Designing a minibinder against a Terrabacteria phosphoesterase

The target is a phosphoesterase from the Terrabacteria group, possibly a single domain of it: MKLLIASDLHGAAPAVRALDARVEAESPDRIVLLGDLLYHGPRNDLPEGYAPKEALAVLNGWSARAVAVRGNCDAEVDQMVLDFPCLADYALVEADGHMLYLTHGHLPGKTPDDPPALPPKSAFLSGHTHVKTLEERDGVLFVNPGSASIPKDGSASYAVYEHGRFALKALDGRTLAEGGWDGKPASGL

The starting binder: SDDDDIYEFVRDNRPRPVRYDGREGEYFYFEDSDGDEFLSVLFDNGDFLQIAVVEKDDDDVLLKAYDNGEEIKLRVYIDDDDRVDLRRIN

A model of the two together, with the target as the first chain:
Amino acid sequence: MKLLIASDLHGAAPAVRALDARVEAESPDRIVLLGDLLYHGPRNDLPEGYAPKEALAVLNGWSARAVAVRGNCDAEVDQMVLDFPCLADYALVEADGHMLYLTHGHLPGKTPDDPPALPPKSAFLSGHTHVKTLEERDGVLFVNPGSASIPKDGSASYAVYEHGRFALKALDGRTLAEGGWDGKPASGL
Amino acid sequence: SDDDDIYEFVRDNRPRPVRYDGREGEYFYFEDSDGDEFLSVLFDNGDFLQIAVVEKDDDDVLLKAYDNGEEIKLRVYIDDDDRVDLRRIN
Repeated sequence: MKLLIASDLHGAAPAVRALDARVEAESPDRIVLLGDLLYHGPRNDLPEGYAPKEALAVLNGWSARAVAVRGNCDAEVDQMVLDFPCLADYALVEADGHMLYLTHGHLPGKTPDDPPALPPKSAFLSGHTHVKTLEERDGVLFVNPGSASIPKDGSASYAVYEHGRFALKALDGRTLAEGGWDGKPASGL
Repeated sequence: SDDDDIYEFVRDNRPRPVRYDGREGEYFYFEDSDGDEFLSVLFDNGDFLQIAVVEKDDDDVLLKAYDNGEEIKLRVYIDDDDRVDLRRIN
């Protein structure tokens, strides 16, 4: 199974179009969206090229493959205009015998610092911070794809999961970091 | 509570009729886990606008949005039919 994982798009149409080109290049089975899709958020700088209606058109093109969870900026109108469910607090995806726990990372009991109980060989996928993460803690991988539009760690990014491994990638497709459930630190960060 | 409390009226989480710049629709109030407050508007023609609450008290609710790349500032008014009217102030 191959997943493309993105988060914190905040209605930035150029970033969403760049991500769409990565979707074409990666050819994923599913597109995982970890929230904050259309609204810039009052505490963020305005994203370059902020155009939620243009971003929406691209996102709805992914509706058959999208698996999404609710970010802190996602609300009822977002669900009314998006062609896929986007308001779940969390979701579970099985990939290659691994359980992937999907959440935005802003709710009590669903954050990297206070995660749900997860067994070894599972992963906790979150966004919200706009900072890339790929690390193993007690057999669980903690993954944040960063923000494709307004990163707080210096570079726009997304993630790919394929056959038991995660890669954090720049929007041009260059691998920034990679890792899996092998007990070794992730390389590249 | 005061029946004239604009902020209390706006926080009703039911869809409410709203008007902005001659356009009509419904808005939804939302407060996120950080305490940030939003009005999300879906207009009758299918357009939408997401609006931050930036100042609030009993008599006044001030809002901010970005529409077509322009920052707009709005004030909330409530008419005799309990319709919310968003009026641009910049």

Every structure and binding effect here is computed, not measured.

1. Q: What does Q50Y do? The binder's Gln50, on strand 4, touches the target's Tyr39 and hydrogen-bonds to its Asp78. A: It is predicted to strengthen binding greatly, and the variant becomes the incumbent, the best design so far. Tyrosine keeps both interactions and adds packing against the target's Leu38, Pro52 and Asp78. Its ring probably fills space that glutamine leaves open, while its hydroxyl suits the carboxylate.

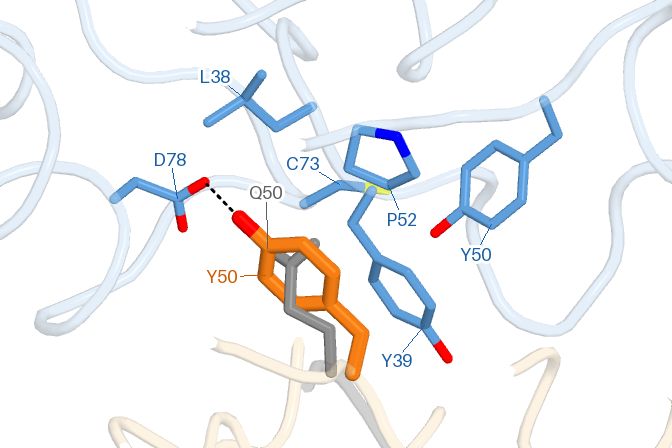
Q50Y (old side chain gray, new orange) near the target's Leu38, Tyr39, Pro52 and Asp78 (blue). The close-ups each come from a single predicted structure, whose polar contacts are dashed; the text counts only contacts that most of the models share.

2. Q: What about D32N, E37D, F38I and V41A together? The binder's Asp32 meets target Asn72, and its Phe38, on strand 3, lies against Tyr39, Cys73 and Ala75. Glu37 has no lasting contact, and Val41 grazes target Val77. A: The set is expected to help, and all four substitutions enter the incumbent. Ile38 rests on the target's Tyr39 and Pro42, while Asn32 only brushes the target. The binder's unchanged Asp34 gains a salt bridge to Arg43. A closer fit here may explain the gain, but no substitution can be credited alone.

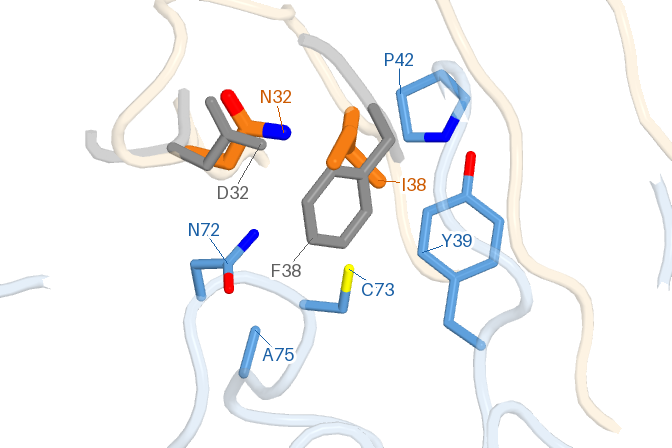
F38I and D32N near the target's Tyr39, Pro42, Asn72 and Ala75.

3. Q: How do F28R, D34E, I38Q and Y66F fare? On the target, Phe28 covers Glu76, Val77 and Met80, Asp34 holds Arg43, Ile38 meets Tyr39 and Pro42, and Tyr66 touches Leu46 and the target's own Tyr50. A: Predicted binding weakens sharply. Arg28 forms a salt bridge with Glu76 but leaves Val77, and Gln38 trades its packing for hydrogen bonds to the target backbone. Glu34 keeps the salt bridge, and Phe66 shifts toward target His40. The new polar bonds seem not to repay the lost nonpolar contact.

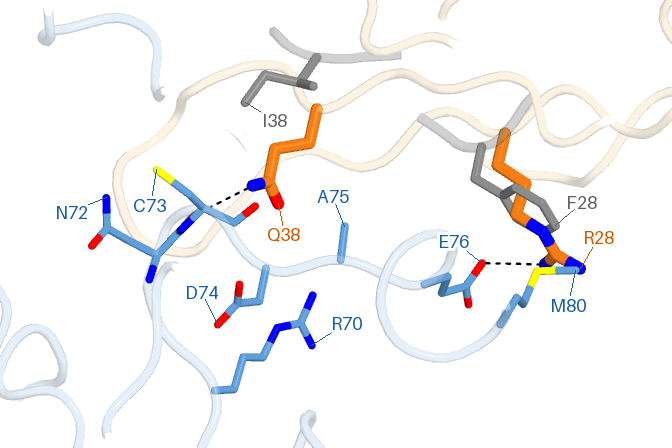
I38Q and F28R near the target's Asn72, Cys73, Glu76 and Met80.

4. Q: What follows from I78V? The binder's Ile78, on strand 6, has no lasting target contact. A: Predicted binding is about the same, and the incumbent stays. Valine also sits clear of the target, so the missing methyl group probably matters little.

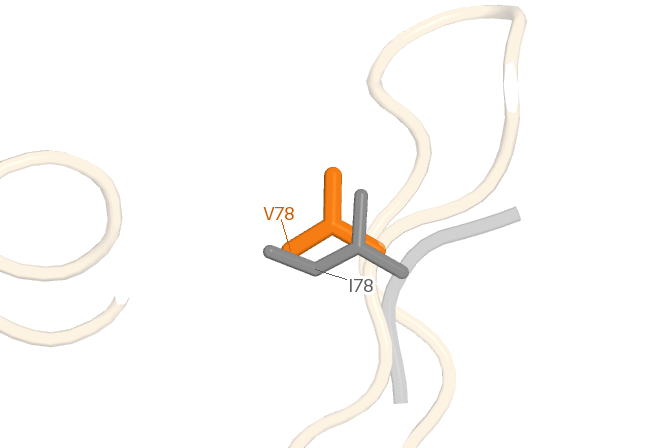
I78V, with no target residue close enough to draw.

5. Q: What happens with S33L, D34N, Y50F and A52T? The binder's Ser33 touches target His106, Asp34 pairs with Arg43, Tyr50 bonds to Asp78, and Ala52 skims Tyr39 and Pro42. A: They are expected to hurt. Leu33 moves to the target's Cys73 and Ala75, and Thr52 hydrogen-bonds to Tyr39. However, neutral Asn34 loses Arg43, Phe50 has no hydroxyl for Asp78, and the binder's Phe28 loses its contacts. Any of these losses could contribute.

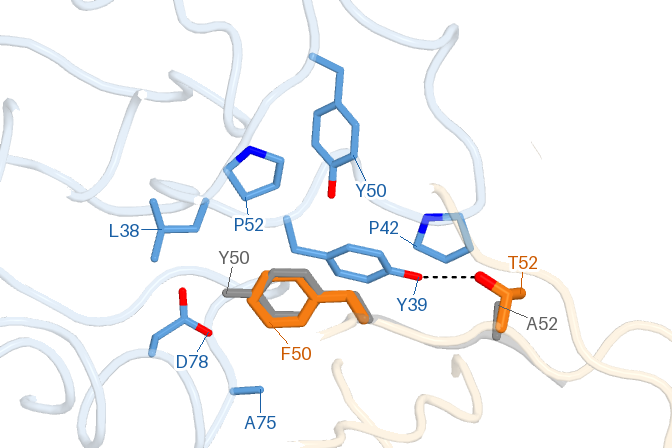
Y50F and A52T near the target's Tyr39, Pro42 and Asp78.

6. Q: What comes of L42A, Y50T, Y66M and D67E? The binder's Leu42 rests on the target's Val77 and Met80, Tyr50 sits beside Asp78, and Tyr66 leans on Leu46. Asp67 has no steady partner. A: Much weaker binding is predicted. The binder cannot be placed reliably, so its new contacts are unknown. Shrinking Leu42 and Tyr50 plausibly hollows out the interface.

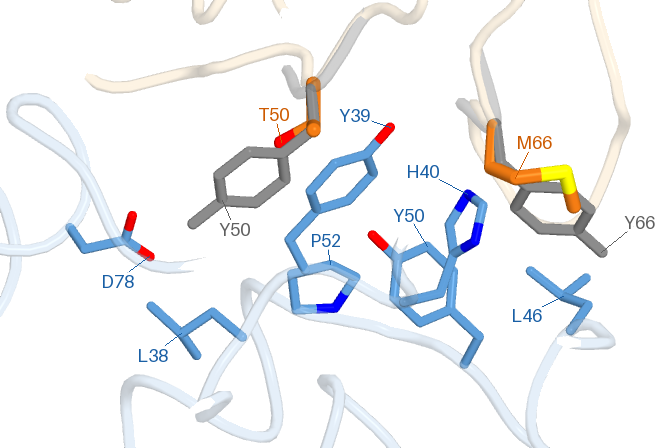
Y50T and Y66M overlaid on the incumbent's pose, near the target's Tyr39, Leu46 and Asp78.

7. Q: What does Y50V do alone? The binder's Tyr50 nestles among the target's Leu38, Tyr39, Pro52 and Asp78. A: It is predicted to weaken binding severely, leaving no dependable model of the complex. Valine is short and cannot hydrogen-bond through its side chain, so greasiness alone appears insufficient here.

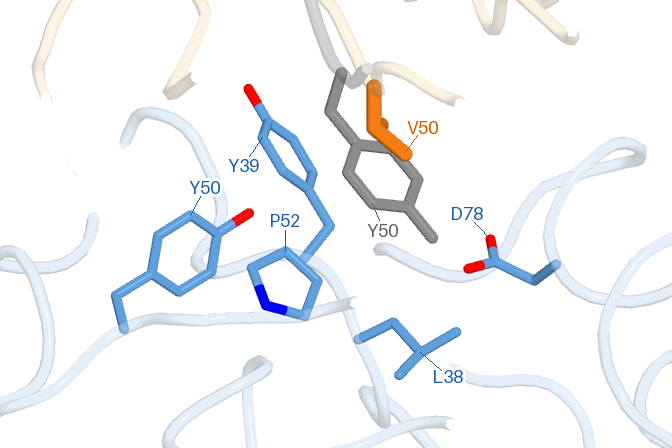
Y50V near the target's Leu38, Tyr39, Pro52 and Asp78.

8. Q: How about N32Y, I38F, F48P and I51W? The binder's Phe48, on strand 4, contacts the target's Pro52, Lys53, Leu56, Val77 and Val81. Ile38 meets Tyr39 and Pro42, while Asn32 and Ile51 hardly reach the target. A: This step is expected to hurt badly, and the binding position becomes uncertain. Proline removes a large ring and a backbone NH, possibly distorting the strand, though the bulkier substitutions may share the blame.

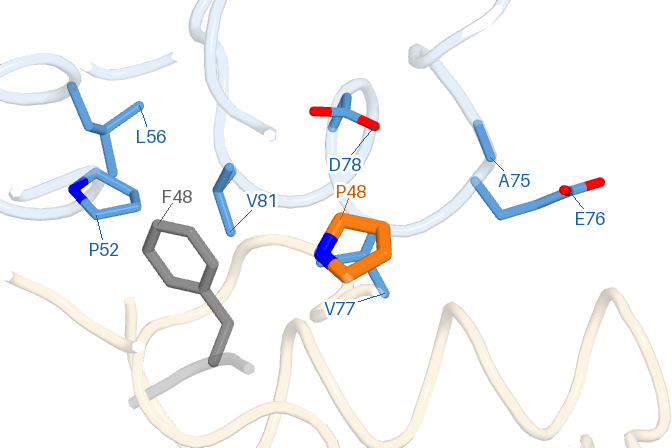
F48P overlaid on the incumbent's pose, near the target's Pro52, Leu56, Val77 and Val81.

9. Q: What is the effect of N68D? Asn68, in a binder loop, grazes target Lys53. A: Predicted binding hardly changes, and the substitution is not kept. Asp68 finds no steady partner, although the binder's Asp67 now pairs with Lys53. A salt bridge at this edge may be worth little.

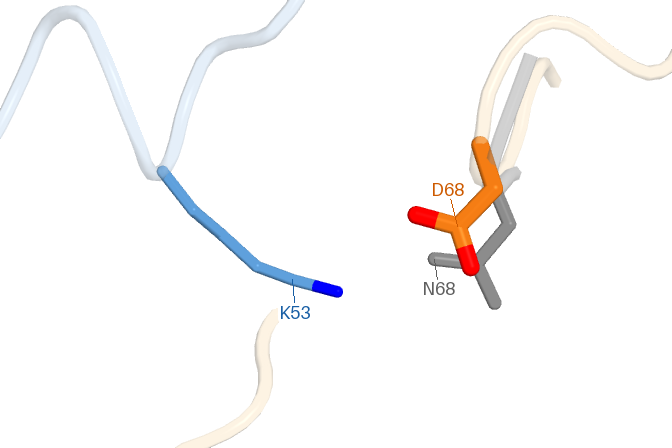
N68D near the target's Lys53.

10. Q: What do D47Q, F48L, Y66M and N68E do? The binder's Asp47 forms a salt bridge with target Lys53, which Asn68 brushes. Phe48 covers the nonpolar patch around Leu56, and Tyr66 touches Leu46. A: Binding is predicted to weaken greatly, with no trustworthy placement. Losing two aromatic rings and the charge at 47 is a plausible cause, but these effects cannot be separated.

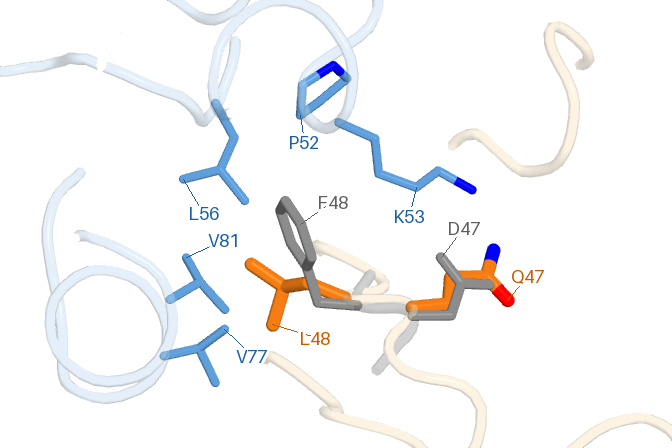
F48L and D47Q overlaid on the incumbent's pose, near the target's Lys53, Leu56 and Val77.

11. Q: What results from D34W, A41L, Y50M and A52W? The binder's Asp34 holds target Arg43 and Tyr50 bonds to Asp78, while Ala41 and Ala52 make only glancing contact. A: The combination is expected to hurt heavily, and how it would dock is unclear. It removes the groups that pair with Arg43 and Asp78, and the tryptophans may crowd the interface.

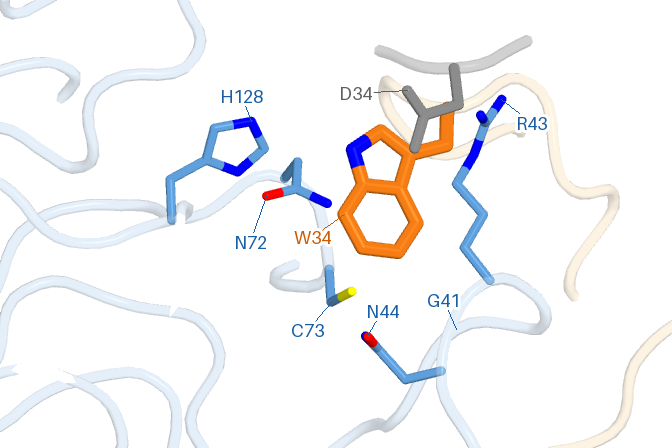
D34W near the target's Arg43, Asn44 and Asn72.

12. Q: How do F28W, F30Y, S33A and Y50W compare with the incumbent? On the target, Phe28 covers Glu76, Val77 and Met80, Phe30 touches Ala75, Ser33 meets His106, and Tyr50 bonds to Asp78. A: They are predicted to weaken binding. Yet every position keeps its partners, Trp50 still hydrogen-bonds to Asp78, and Tyr30 adds a bond to the backbone of target Cys73. The contacts do not explain the loss.

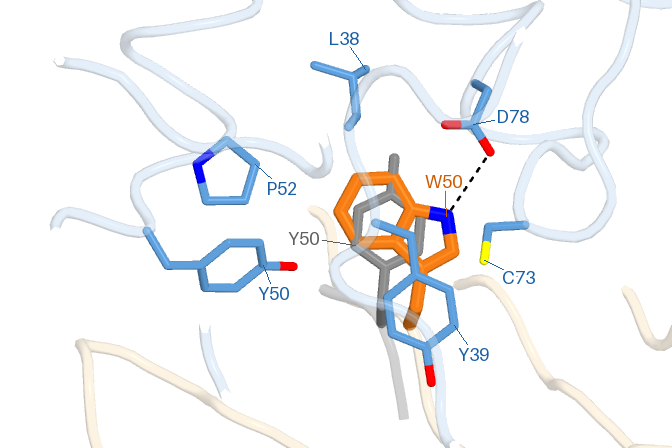
Y50W near the target's Leu38, Tyr39, Pro52 and Asp78.

13. Q: What about S40L, F48E, A52E and Y66F? The binder's Ser40 and Phe48 both touch target Val77, Ala52 skims Tyr39 and Pro42, and Tyr66 rests on Leu46. A: A steep drop in binding is predicted, and no reliable arrangement emerges. Glu48 would press a charge against a largely nonpolar patch, one likely cause among several.

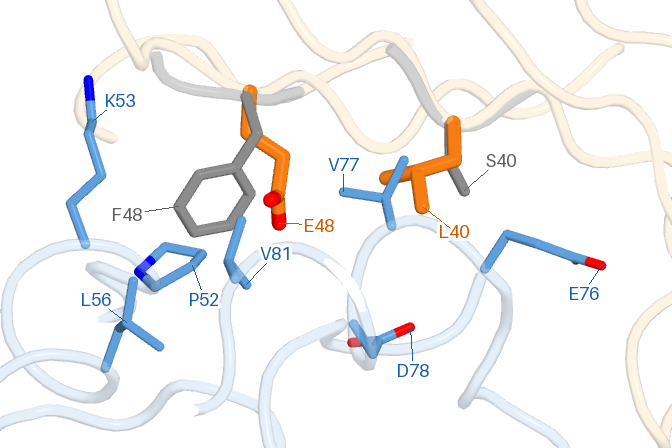
F48E and S40L overlaid on the incumbent's pose, near the target's Leu56, Val77 and Val81.

14. Q: What happens with S33Y, D34Y, A41L and Y50M? The binder's Ser33 and Asp34 meet the target's His106 and Arg43, Ala41 grazes Val77, and Tyr50 bonds to Asp78. A: These are expected to hurt greatly, leaving the binder's position unresolved. As in step 11, the charge at 34 and the ring and hydroxyl at 50 vanish together, which may account for it.

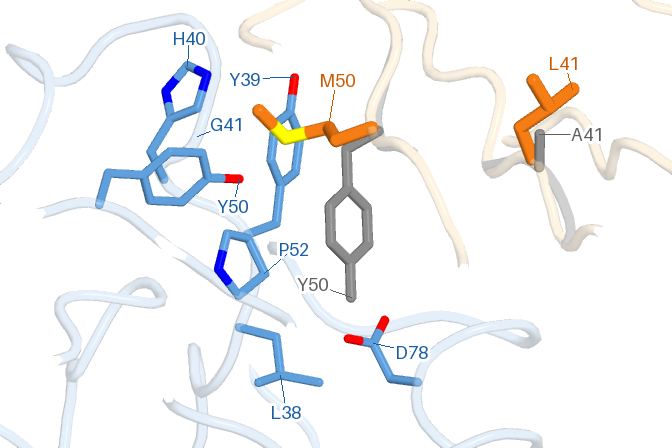
Y50M and A41L overlaid on the incumbent's pose, near the target's Leu38, Tyr39 and Asp78.

15. Q: What follows from R23H, N32E, A41V and Y50Q? The binder's Arg23 has no lasting contact, Asn32 and Ala41 touch only lightly, and Tyr50 lies among the target's Leu38, Tyr39, Pro52 and Asp78. A: Weaker binding is predicted. Glu32 gains a hydrogen bond to target Asn72, but the binder's Asp34 loses its salt bridge. Gln50 still bonds to Asp78 yet gives up Leu38 and Pro52. Together with step 1, this suggests that the ring's packing matters.

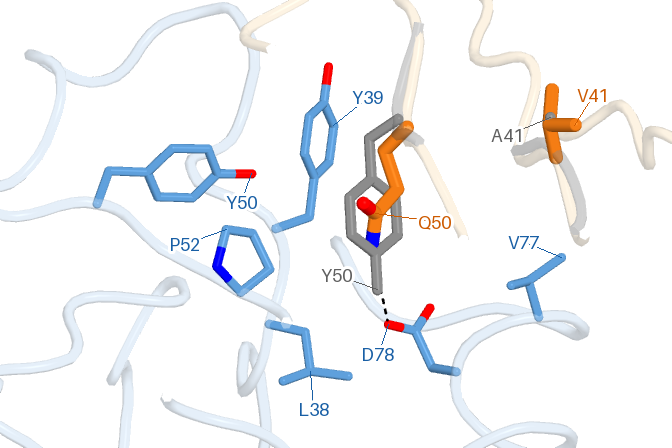
Y50Q and A41V near the target's Tyr39, Pro52, Val77 and Asp78.

16. Q: What does V10L do? Val10, in the binder's first helix, makes no steady target contact. A: It is expected to make little difference and is not adopted. Leucine likewise stays off the interface, which probably explains the result.

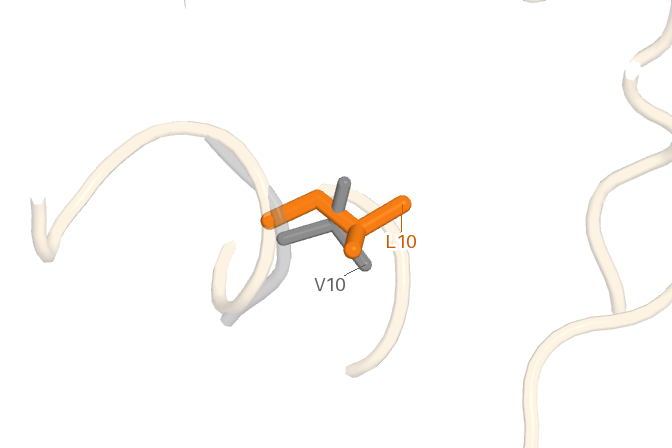
V10L, with no target residue near enough to show.

17. Q: How do L42K, I51V, Y66F and D67L fare? The binder's Leu42 sits on the target's Val77 and Met80, Ile51 brushes Tyr39, Tyr66 touches Leu46 and the target's Tyr50, and Asp67 has no steady partner. A: They are predicted to weaken binding considerably. Lys42 moves from Val77 toward Val81, and the binder's Tyr50 loses Pro52. Phe66 keeps its partners and adds His40, while Val51 and Leu67 change little in their contacts. A charge on the nonpolar patch is a likely contributor.

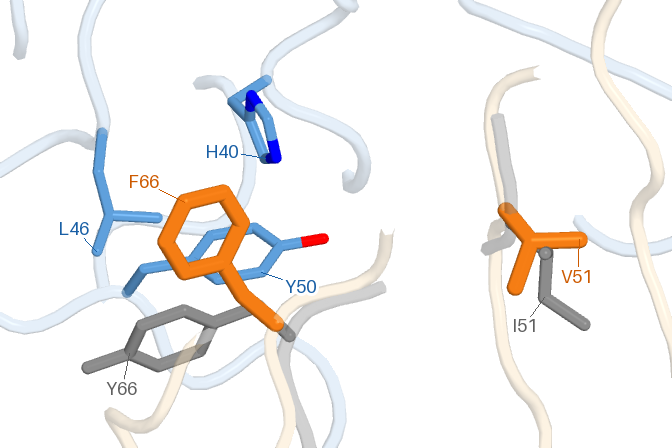
Y66F and I51V near the target's His40, Leu46 and Tyr50.

The best design overall comes from step 2. It carries Q50Y, D32N, E37D, F38I and V41A, and is predicted to bind far more strongly than the starting binder: SDDDDIYEFVRDNRPRPVRYDGREGEYFYFENSDGDDILSALFDNGDFLYIAVVEKDDDDVLLKAYDNGEEIKLRVYIDDDDRVDLRRIN

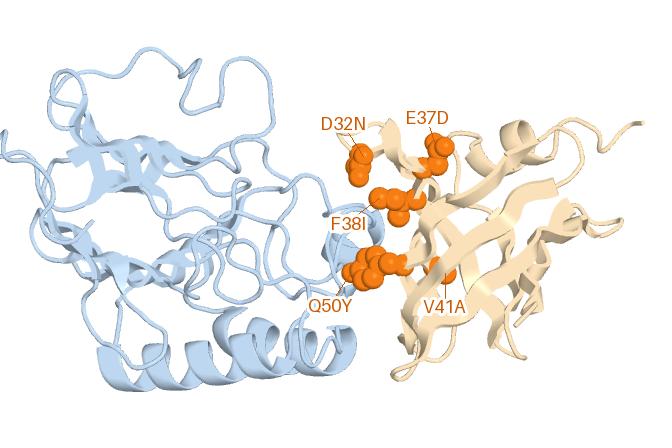
The final complex, with the target pale blue, the binder pale orange and side chains that differ from the start as orange spheres.

The predictions favor, most clearly, tyrosine at binder position 50, with its ring against the target's Leu38, Tyr39 and Pro52 and a hydrogen bond to Asp78. Evidence for the other interface positions comes from combined substitutions and is less certain. It favors nonpolar Phe28, Leu42 and Phe48 over the target's helical patch around Val77, Ile38 against Tyr39 and Pro42, and Tyr66 against Leu46. Acidic side chains suit the target's basic ones, with Asp34 and Asp36 (never varied) at Arg43, and Asp47 at Lys53.

The predictions argue against shrinking position 50, putting charges at 28, 42 or 48, and trading nonpolar packing for extra polar bonds. Conservative substitutions away from the interface are expected to change little.